Designing an antibody Fv against an archaeal DUF211 domain-containing protein

A phenylalanine stands out from a helix of our target, an archaeal DUF211 domain-containing protein, and an antibody's light chain gathers around it. Every structure and binding effect we will see is computed, and none is measured.

Here is the target: MAKGLIRIVLDILKPHEPTLPYFAKFLSEVNGVEGVNITLMEIDKETENIKVTMQGNDLNFEEISNAIEQYGGSIHSVDEVVAGKTMVEEVTTPQD

Here is the starting Fv: VH: EVQLVESGGGLVQPGGSLRLSCAASGFTFSSKGMSWVRQAPGKGLEWVATISADGSSTYYLDSVKGRFTISRDSSKNTLYLQMNSLRAEDTAVYYCAPIVFGLDAYWGQGTLVTVSS VL: DIQMTQSPSSLSASVGDRVTITCKASQNIQLLLAWYQQKPGKAPKTLIYLASKLQTGVPSRFSGSGSGTDFTLTISSLQPEDFATYFCLQVLSVPYTFGQGTKVEIK

A model of the two together, with the target as the first chain:
């Protein structure tokens, strides 16, 4: 079985908008994402630094990165990456 | 300024033990997964072990599994590598680094471990 | 295990040349690749993370590109201080694996 991303922890800098609940909701809607947890780490005059934990099945990092940037975030570090066996519901390769 | 300072290396006989330490400063240590990476003389880089930010998950290179233990103490901002049953092939410079990377992804200067009779 | 293969193993170039180093993964690693520089007798230094993002303090002549299996590190105008060995690293899954390195020599 191919290993896919099942958990990733990101350090993100974003403007104050969108709010954290809204940002979490958008990220939770990315294909393969089953859970999103956001912790506010630091808040500045113009921006906030957040820690985002994402869990799921065969996470697509490119799609996640694009969603974050679409909503004004910038990934400053990848603090944790976990890969594991993914459940294969159909015969596909992890190309998404 | 981010600093990572490894210590605890030295000369040891096969079968011996060493404990490496890595003192961290200048970043939020508790928020970063940390790794040990080694480099044998004249060779490339080899990942050895990783510990998650909260310490709940550890991962090891197969050849060190069961002999090495990675750990961290967030109250002291320190990463550890306990090395037991050392072999000649473990001879290397050992670096600590947050292998998961970003603006604070710096490497320490390394500490030399020599395993020989 | 994911194998990382770098090309070329070594190269010689003149100051001012454009240098390209490639790294190929044995399977899709998405964007989870970093580039490192190591000078003789020194610790490695992070250049690029997430395939294309420049680490703080790294000169803008360095850039990274690619995704999936094929990745490129480019030095747009080689400088004398760029004499070093360059490594890629995948961080998709353990064991995390480095490429074998590319030694850059300056004429």
């Amino acid at each position: 079985m191919a290993k896919g991303l099942i958990r990733i922890v990101l350090d993100i800098l974003k403007p104050h908008e969108p709010t954290l609940p809204y940002f979490a909701k958008f990220l939770s809607e990315v294909n393969g994402v089953e859970g999103v947890n956001i912790t506010l780490m630091e808040i500045d005059k113009e921006t906030e630094n957040i820690k985002v934990t994402m869990q799921g099945n065969d996470l697509n990092f490119e799609e996640i990165s694009n969603a974050i940037e679409q909503y004004g975030g910038s990934i400053h570090s990848v603090d944790e990456v976990v890969a594991g066996k993914t459940m294969v519901e159909e015969v596909t390769t992890p190309q998404d | 300024e981010v600093q990572l300072v490894e210590s605890g290396g030295g000369l040891v006989q096969p079968g011996g033990s060493l404990r490496l330490s890595c003192a961290a400063s200048g970043f939020t240590f508790s928020s970063k997964g940390m790794s040990w990476v080694r480099q044998a003389p004249g060779k490339g880089l080899e990942w050895v072990a990783t510990i998650s930010a909260d310490g709940s998950s550890t991962y090891y290179l197969d050849s060190v599994k069961g002999r090495f233990t990675i750990s961290r103490d967030s109250s002291k901002n320190t990463l550890y590598l306990q090395m037991n049953s050392l072999r000649a092939e473990d001879t290397a410079v050992y670096y600590c680094a947050p292998i998961v990377f970003g603006l604070d992804a710096y490497w320490g200067q390394g500490t030399l471990v020599t395993v020989s009779s | 295990d994911i194998q990382m293969t770098q090309s070329p193993s070594s190269l010689s170039a003149s100051v001012g040349d454009r240098v390209t180093i490639t790294c190929k993964a044995s399977q899709n690693i998405q964007l989870l690749l970093a580039w490192y520089q190591q000078k003789p007798g020194k610790a490695p230094k992070t250049l690029i993370y997430l395939a294309s993002k420049l680490q703080t303090g790294v000169p803008s002549r360095f850039s990274g590109s690619g995704s999936g299996t094929d990745f490129t590190l480019t030095i747009s105008s080689l400088q004398p201080e760029d004499f070093a060995t360059y490594f890629c690293l995948q961080v998709l899954s353990v064991p995390y694996t480095f490429g074998q390195g590319t030694k850059v020599e300056i004429k």

HC and LC mark the binder's heavy and light chains, and residues without a prefix are the target's. Numbering runs sequentially along each chain, without an antibody scheme.

That phenylalanine is F61, and LC Q30, LC L31, LC L32 and LC L50 all touch it. Nearby, CDR-H3 follows the target strand from H76 to E80, making backbone hydrogen bonds. Each variant is built on the best design so far, the baseline, and compared with it.

We begin with HC S31H/F101T, which is predicted to weaken binding. HC S31 only grazes D79, while HC F101 bonds backbone to backbone with V78. The variant cannot be placed reliably on the target, so its contacts offer no explanation.

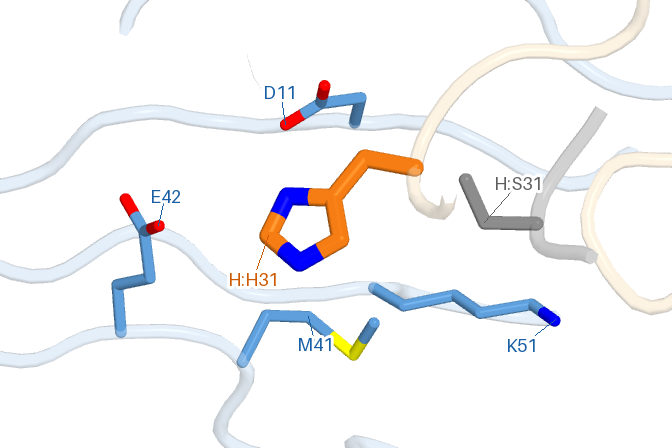
HC S31H near D11, M41, E42 and K51, with the old side chain gray, the new one orange and target residues blue. Dashes in these pictures mark polar contacts in a single prediction; some don't hold up in repeat predictions, and the text doesn't count them.

HC K32Y/LC Q30V is predicted to be very damaging. HC K32 forms salt bridges with D11 and D79, and LC Q30 hydrogen bonds to the backbone of L59 and F61. No dependable pose emerges, but tyrosine lacks the charge and valine the amide, so either loss could matter.

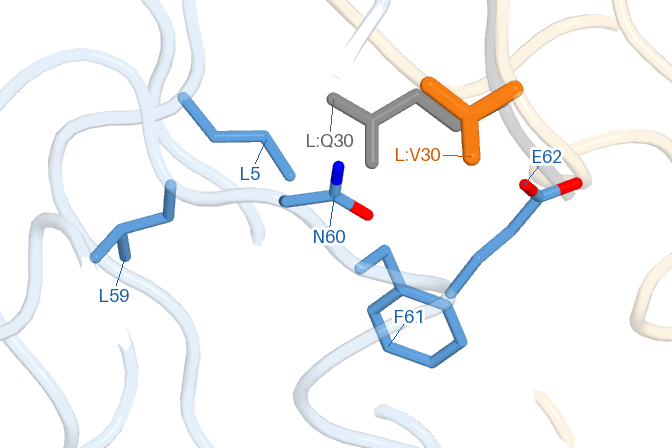
LC Q30V laid onto the baseline pose beside L59, N60 and F61.

With HC L103H/LC L32V, predicted binding weakens. HC L103 rests against H76, and LC L32 fills a hydrophobic patch of L5, F61 and V81. The new arrangement is uncertain. Valine may fall short of that patch, or a polar ring may fit poorly against H76.

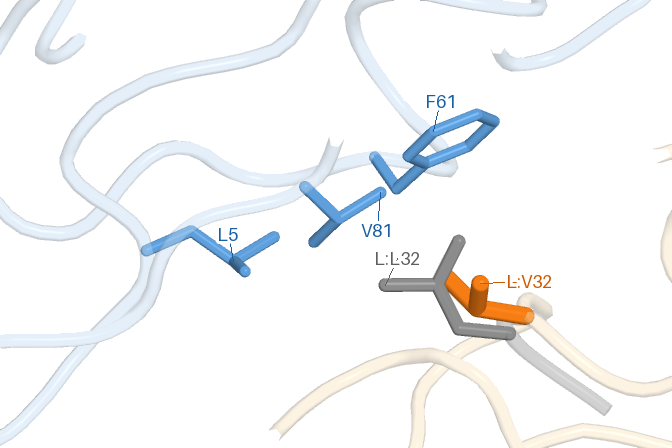
LC L32V beside L5, F61 and V81.

LC L31S/L92R is predicted to weaken binding sharply. LC L31 covers F61 and E62, and LC L92 meets L5. Without a trustworthy pose, we can only infer that a small polar group and a charged one replace this packing badly.

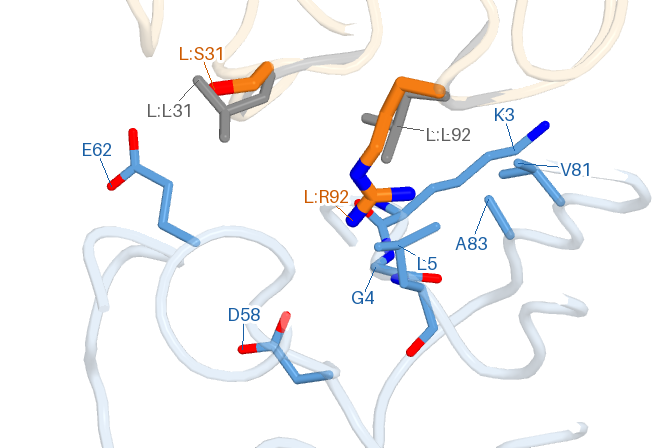
LC L31S/L92R overlaid on the baseline pose near K3, L5, E62 and A83.

Next comes HC S52H/LC Q30R, predicted to be strongly damaging. HC S52 hardly reaches E80, whereas LC Q30 has its bonds to the target backbone. The variant's placement is unresolved, though arginine may be too long to reproduce those bonds.

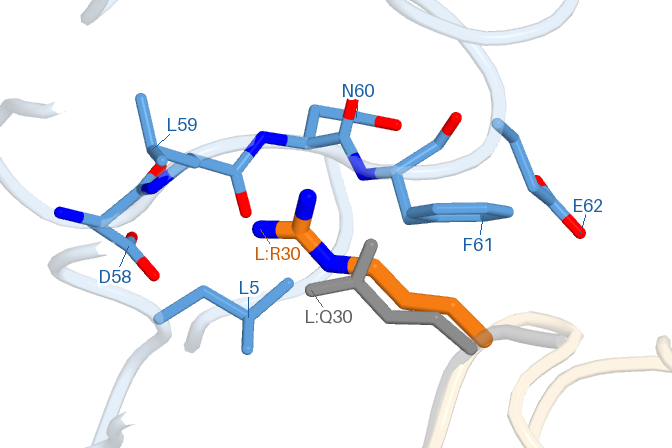
LC Q30R superimposed on the baseline pose near L59, N60 and F61.

HC F101G/LC L92F is predicted to strengthen binding, and it becomes the baseline. HC G101 keeps the backbone bond to V78, which needs no side chain. In CDR-L3, LC F92 extends the leucine's contact with L5 to K3, G4 and A83, while elsewhere HC V100 loses touch with D79. The broad ring plausibly supplies the gain, but the two substitutions are not tested apart.

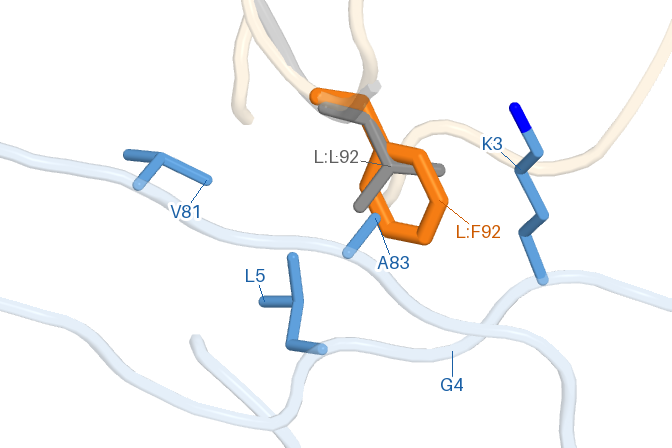
LC L92F among K3, G4, L5, V81 and A83.

For HC S31D/LC L31Y, the prediction is much weaker binding. HC S31 lies at the fringe of M41 and D79, and LC L31 sits against the helix. With no settled pose, repulsion between aspartates and crowding of F61 by tyrosine both remain conjectures.

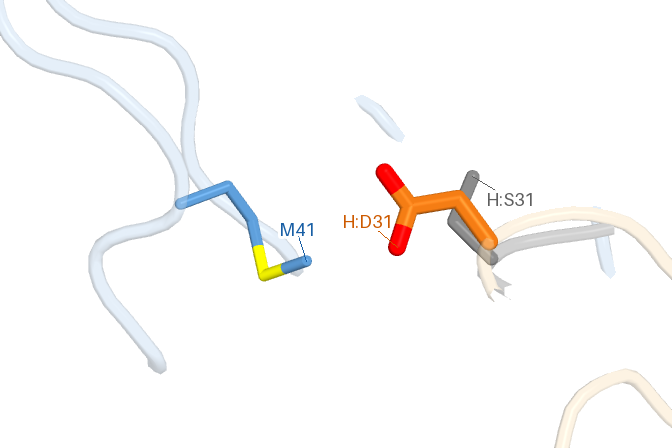
HC S31D laid onto the baseline pose next to M41.

HC K32M/LC S93G is also predicted to do heavy damage. Methionine cannot replace the lysine's salt bridges to D11 and D79 or its hydrogen bond to S77. LC S93 only brushes K3 and A83, though glycine could loosen its loop. The lost charge is a reasonable suspect, but we have no reliable structure to check.

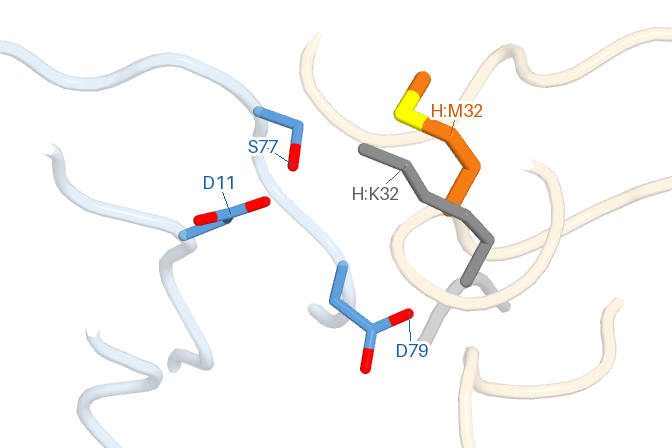
HC K32M beside D11, S77 and D79.

HC V100L/L103I is predicted to be advantageous, and we carry both forward. Where valine touches V78 alone, HC L100 spans V78, D79 and E80. HC I103 preserves the backbone bond and packing with H76. Wider coverage of the strand may explain the gain, which comes even though HC K32 loses its bridge to D11 and LC L50 its contact with I75.

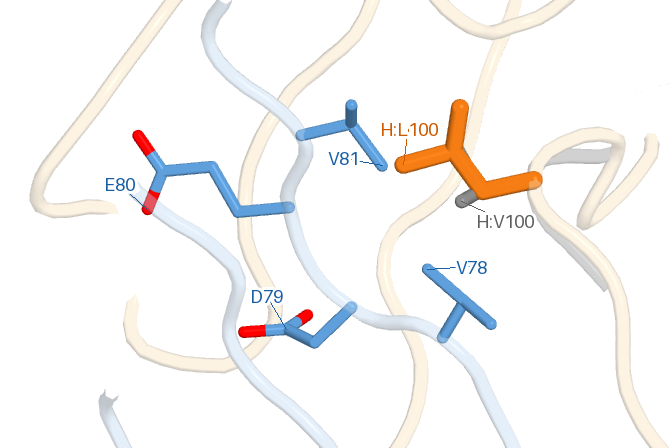
HC V100L along V78, D79, E80 and V81.

Now take HC L100I/G102V, which is predicted to weaken binding greatly. HC I100 retreats to V78 alone, and HC V102 presses on S77, which the glycine only skims. HC K32 regains D11, but HC G33 loses its backbone bond to D79. Side chains that branch close to the backbone may keep this loop from lying snugly along the strand.

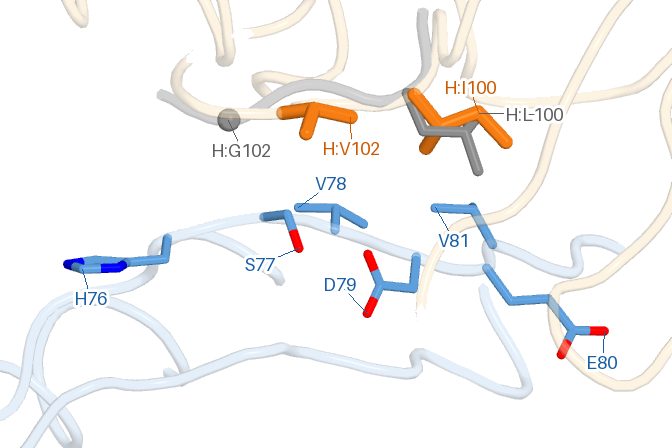
HC L100I/G102V along the target strand from H76 to V81.

HC S57G/LC Q30R brings a large predicted loss of binding. Glycine removes the hydroxyl with which HC S57 can bond to E80, and arginine again replaces the glutamine that holds the backbone of L59 and F61. No clear pose tells us which matters more.

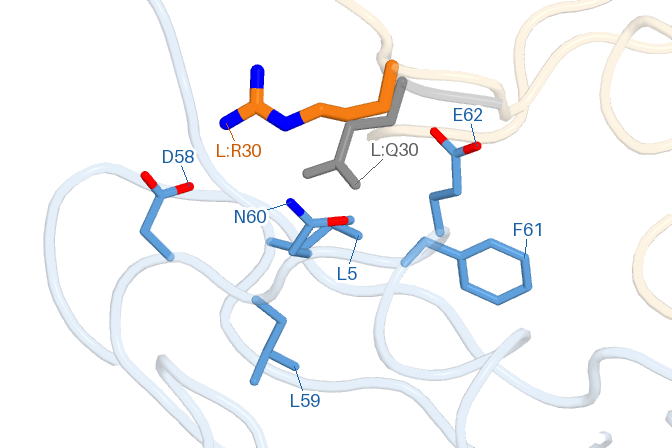
LC Q30R overlaid on the baseline pose beside target residues D58 to E62.

HC L100K/LC L32W is predicted to be severely damaging. The baseline leucines meet the strand at V78 to E80 and the patch at L5, respectively. The variant's position is uncertain, but a charge beside V78 may be costly despite the nearby acids, and tryptophan may be too bulky.

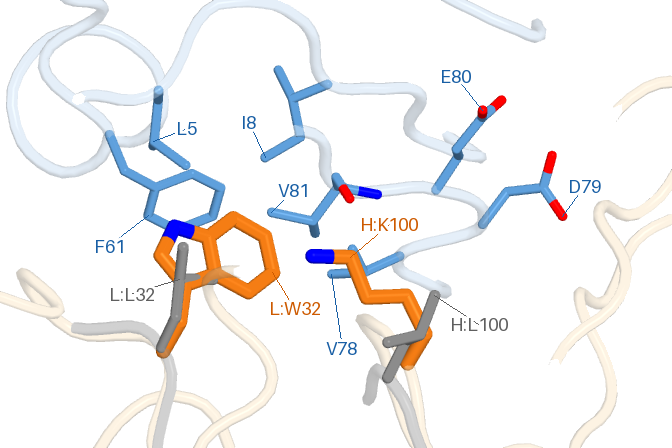
HC L100K/LC L32W laid onto the baseline pose near L5, F61, V78 and E80.

With HC A53L/LC S93D, binding is predicted to strengthen, giving a new baseline. LC D93 turns a hydrogen bond with K3 into a salt bridge and lies against K3 and A83. HC L53 exchanges the alanine's backbone bond to D79 for contact with K51. Elsewhere, LC L32 gains V81, LC L50 regains I75, and LC Y49 bonds to the I75 backbone. Meanwhile HC G33, HC D54 and HC S57 lose polar links to D79, K51 and E80, respectively. Charge pairing and a closer light chain may outweigh those losses, though neither substitution can take sole credit.

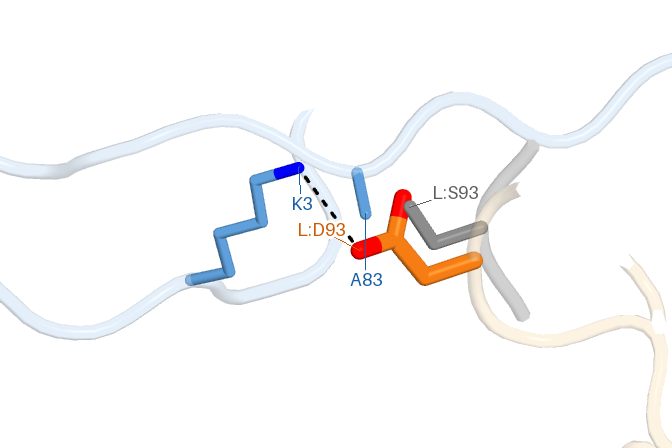
LC S93D beside K3 and A83.

HC I103V/LC F92Y is predicted to weaken binding. HC V103 retains the interactions with H76. LC Y92 keeps L5 and adds a hydrogen bond to the K3 backbone, but gives up G4. Perhaps the new bond does not repay the lost packing, or the smaller valine covers H76 less well.

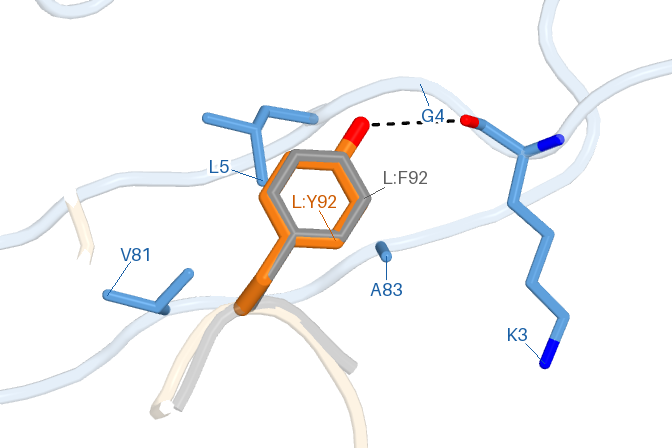
LC F92Y near K3, G4, L5 and A83.

LC Q30R/F92M is predicted to be highly damaging. It removes both the glutamine bonded to L59 and F61 and the flat ring over G4 and L5. No convincing pose results. Every variant replacing LC Q30 fares much worse, which implicates that position, although it never changes alone.

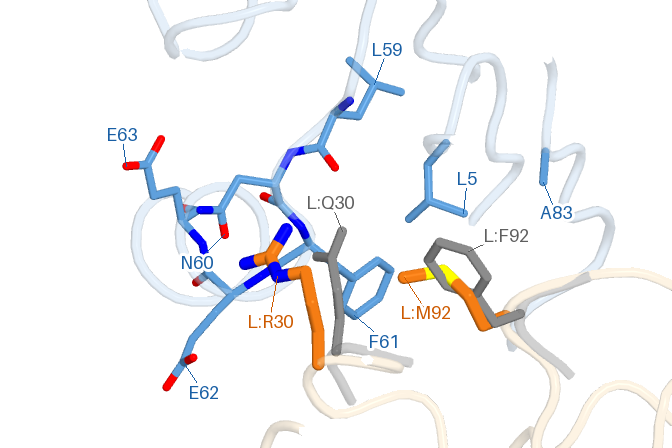
LC Q30R/F92M superimposed on the baseline pose near L5, L59, F61 and A83.

For HC Y59A/I103A, we again see weaker predicted binding. HC Y59 has only a glancing contact with V82, and its replacement has no steady partner. HC A103 still bonds to and touches H76. The contacts change too little to explain the result.

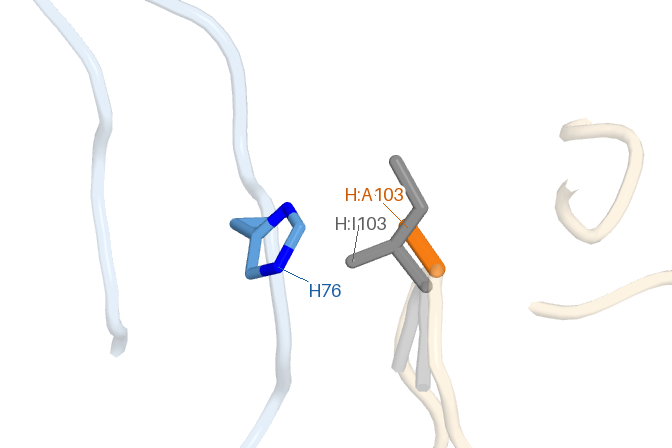
HC I103A next to H76.

The best design overall therefore carries HC A53L/V100L/F101G/L103I and LC L92F/S93D. It is predicted to bind far better than the start, with a confidently modelled interface.

Its sequence is: VH: EVQLVESGGGLVQPGGSLRLSCAASGFTFSSKGMSWVRQAPGKGLEWVATISLDGSSTYYLDSVKGRFTISRDSSKNTLYLQMNSLRAEDTAVYYCAPILGGIDAYWGQGTLVTVSS VL: DIQMTQSPSSLSASVGDRVTITCKASQNIQLLLAWYQQKPGKAPKTLIYLASKLQTGVPSRFSGSGSGTDFTLTISSLQPEDFATYFCLQVFDVPYTFGQGTKVEIK

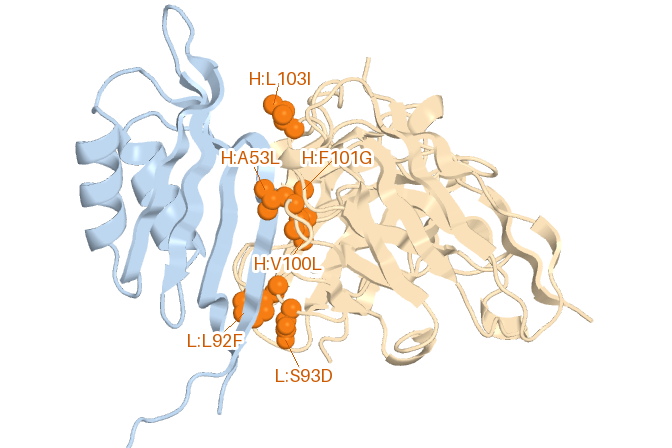
The whole final complex, with the target pale blue, the binder pale orange and side chains that differ from the start as orange spheres.

So what does this target want? Around F61, the predictions favor glutamine at LC 30 to bond with the target backbone, and leucines at LC 31, LC 32 and LC 50 to cover the hydrophobic surface. They favor phenylalanine at LC 92 over G4 and L5, along with complementary charges: LC D93 facing K3 and LC K53 facing E69.

Along the strand, they favor backbone bonds from HC G101 to V78 and from HC I103 to H76, with leucine at HC 100 and glycine at HC 102. Beside them, HC L53 rests on K51. The bond from HC G33 to D79 reappears in the final model. The salt bridges of HC K32 are absent there, yet both variants replacing that lysine fare much worse, so keeping it is prudent.

The predictions discourage replacing LC Q30, exchanging the contacting leucines for charged or much bulkier residues, shrinking HC I103, and branching near the backbone at HC 100 and HC 102. Because the substitutions come in pairs, each of these preferences remains an inference.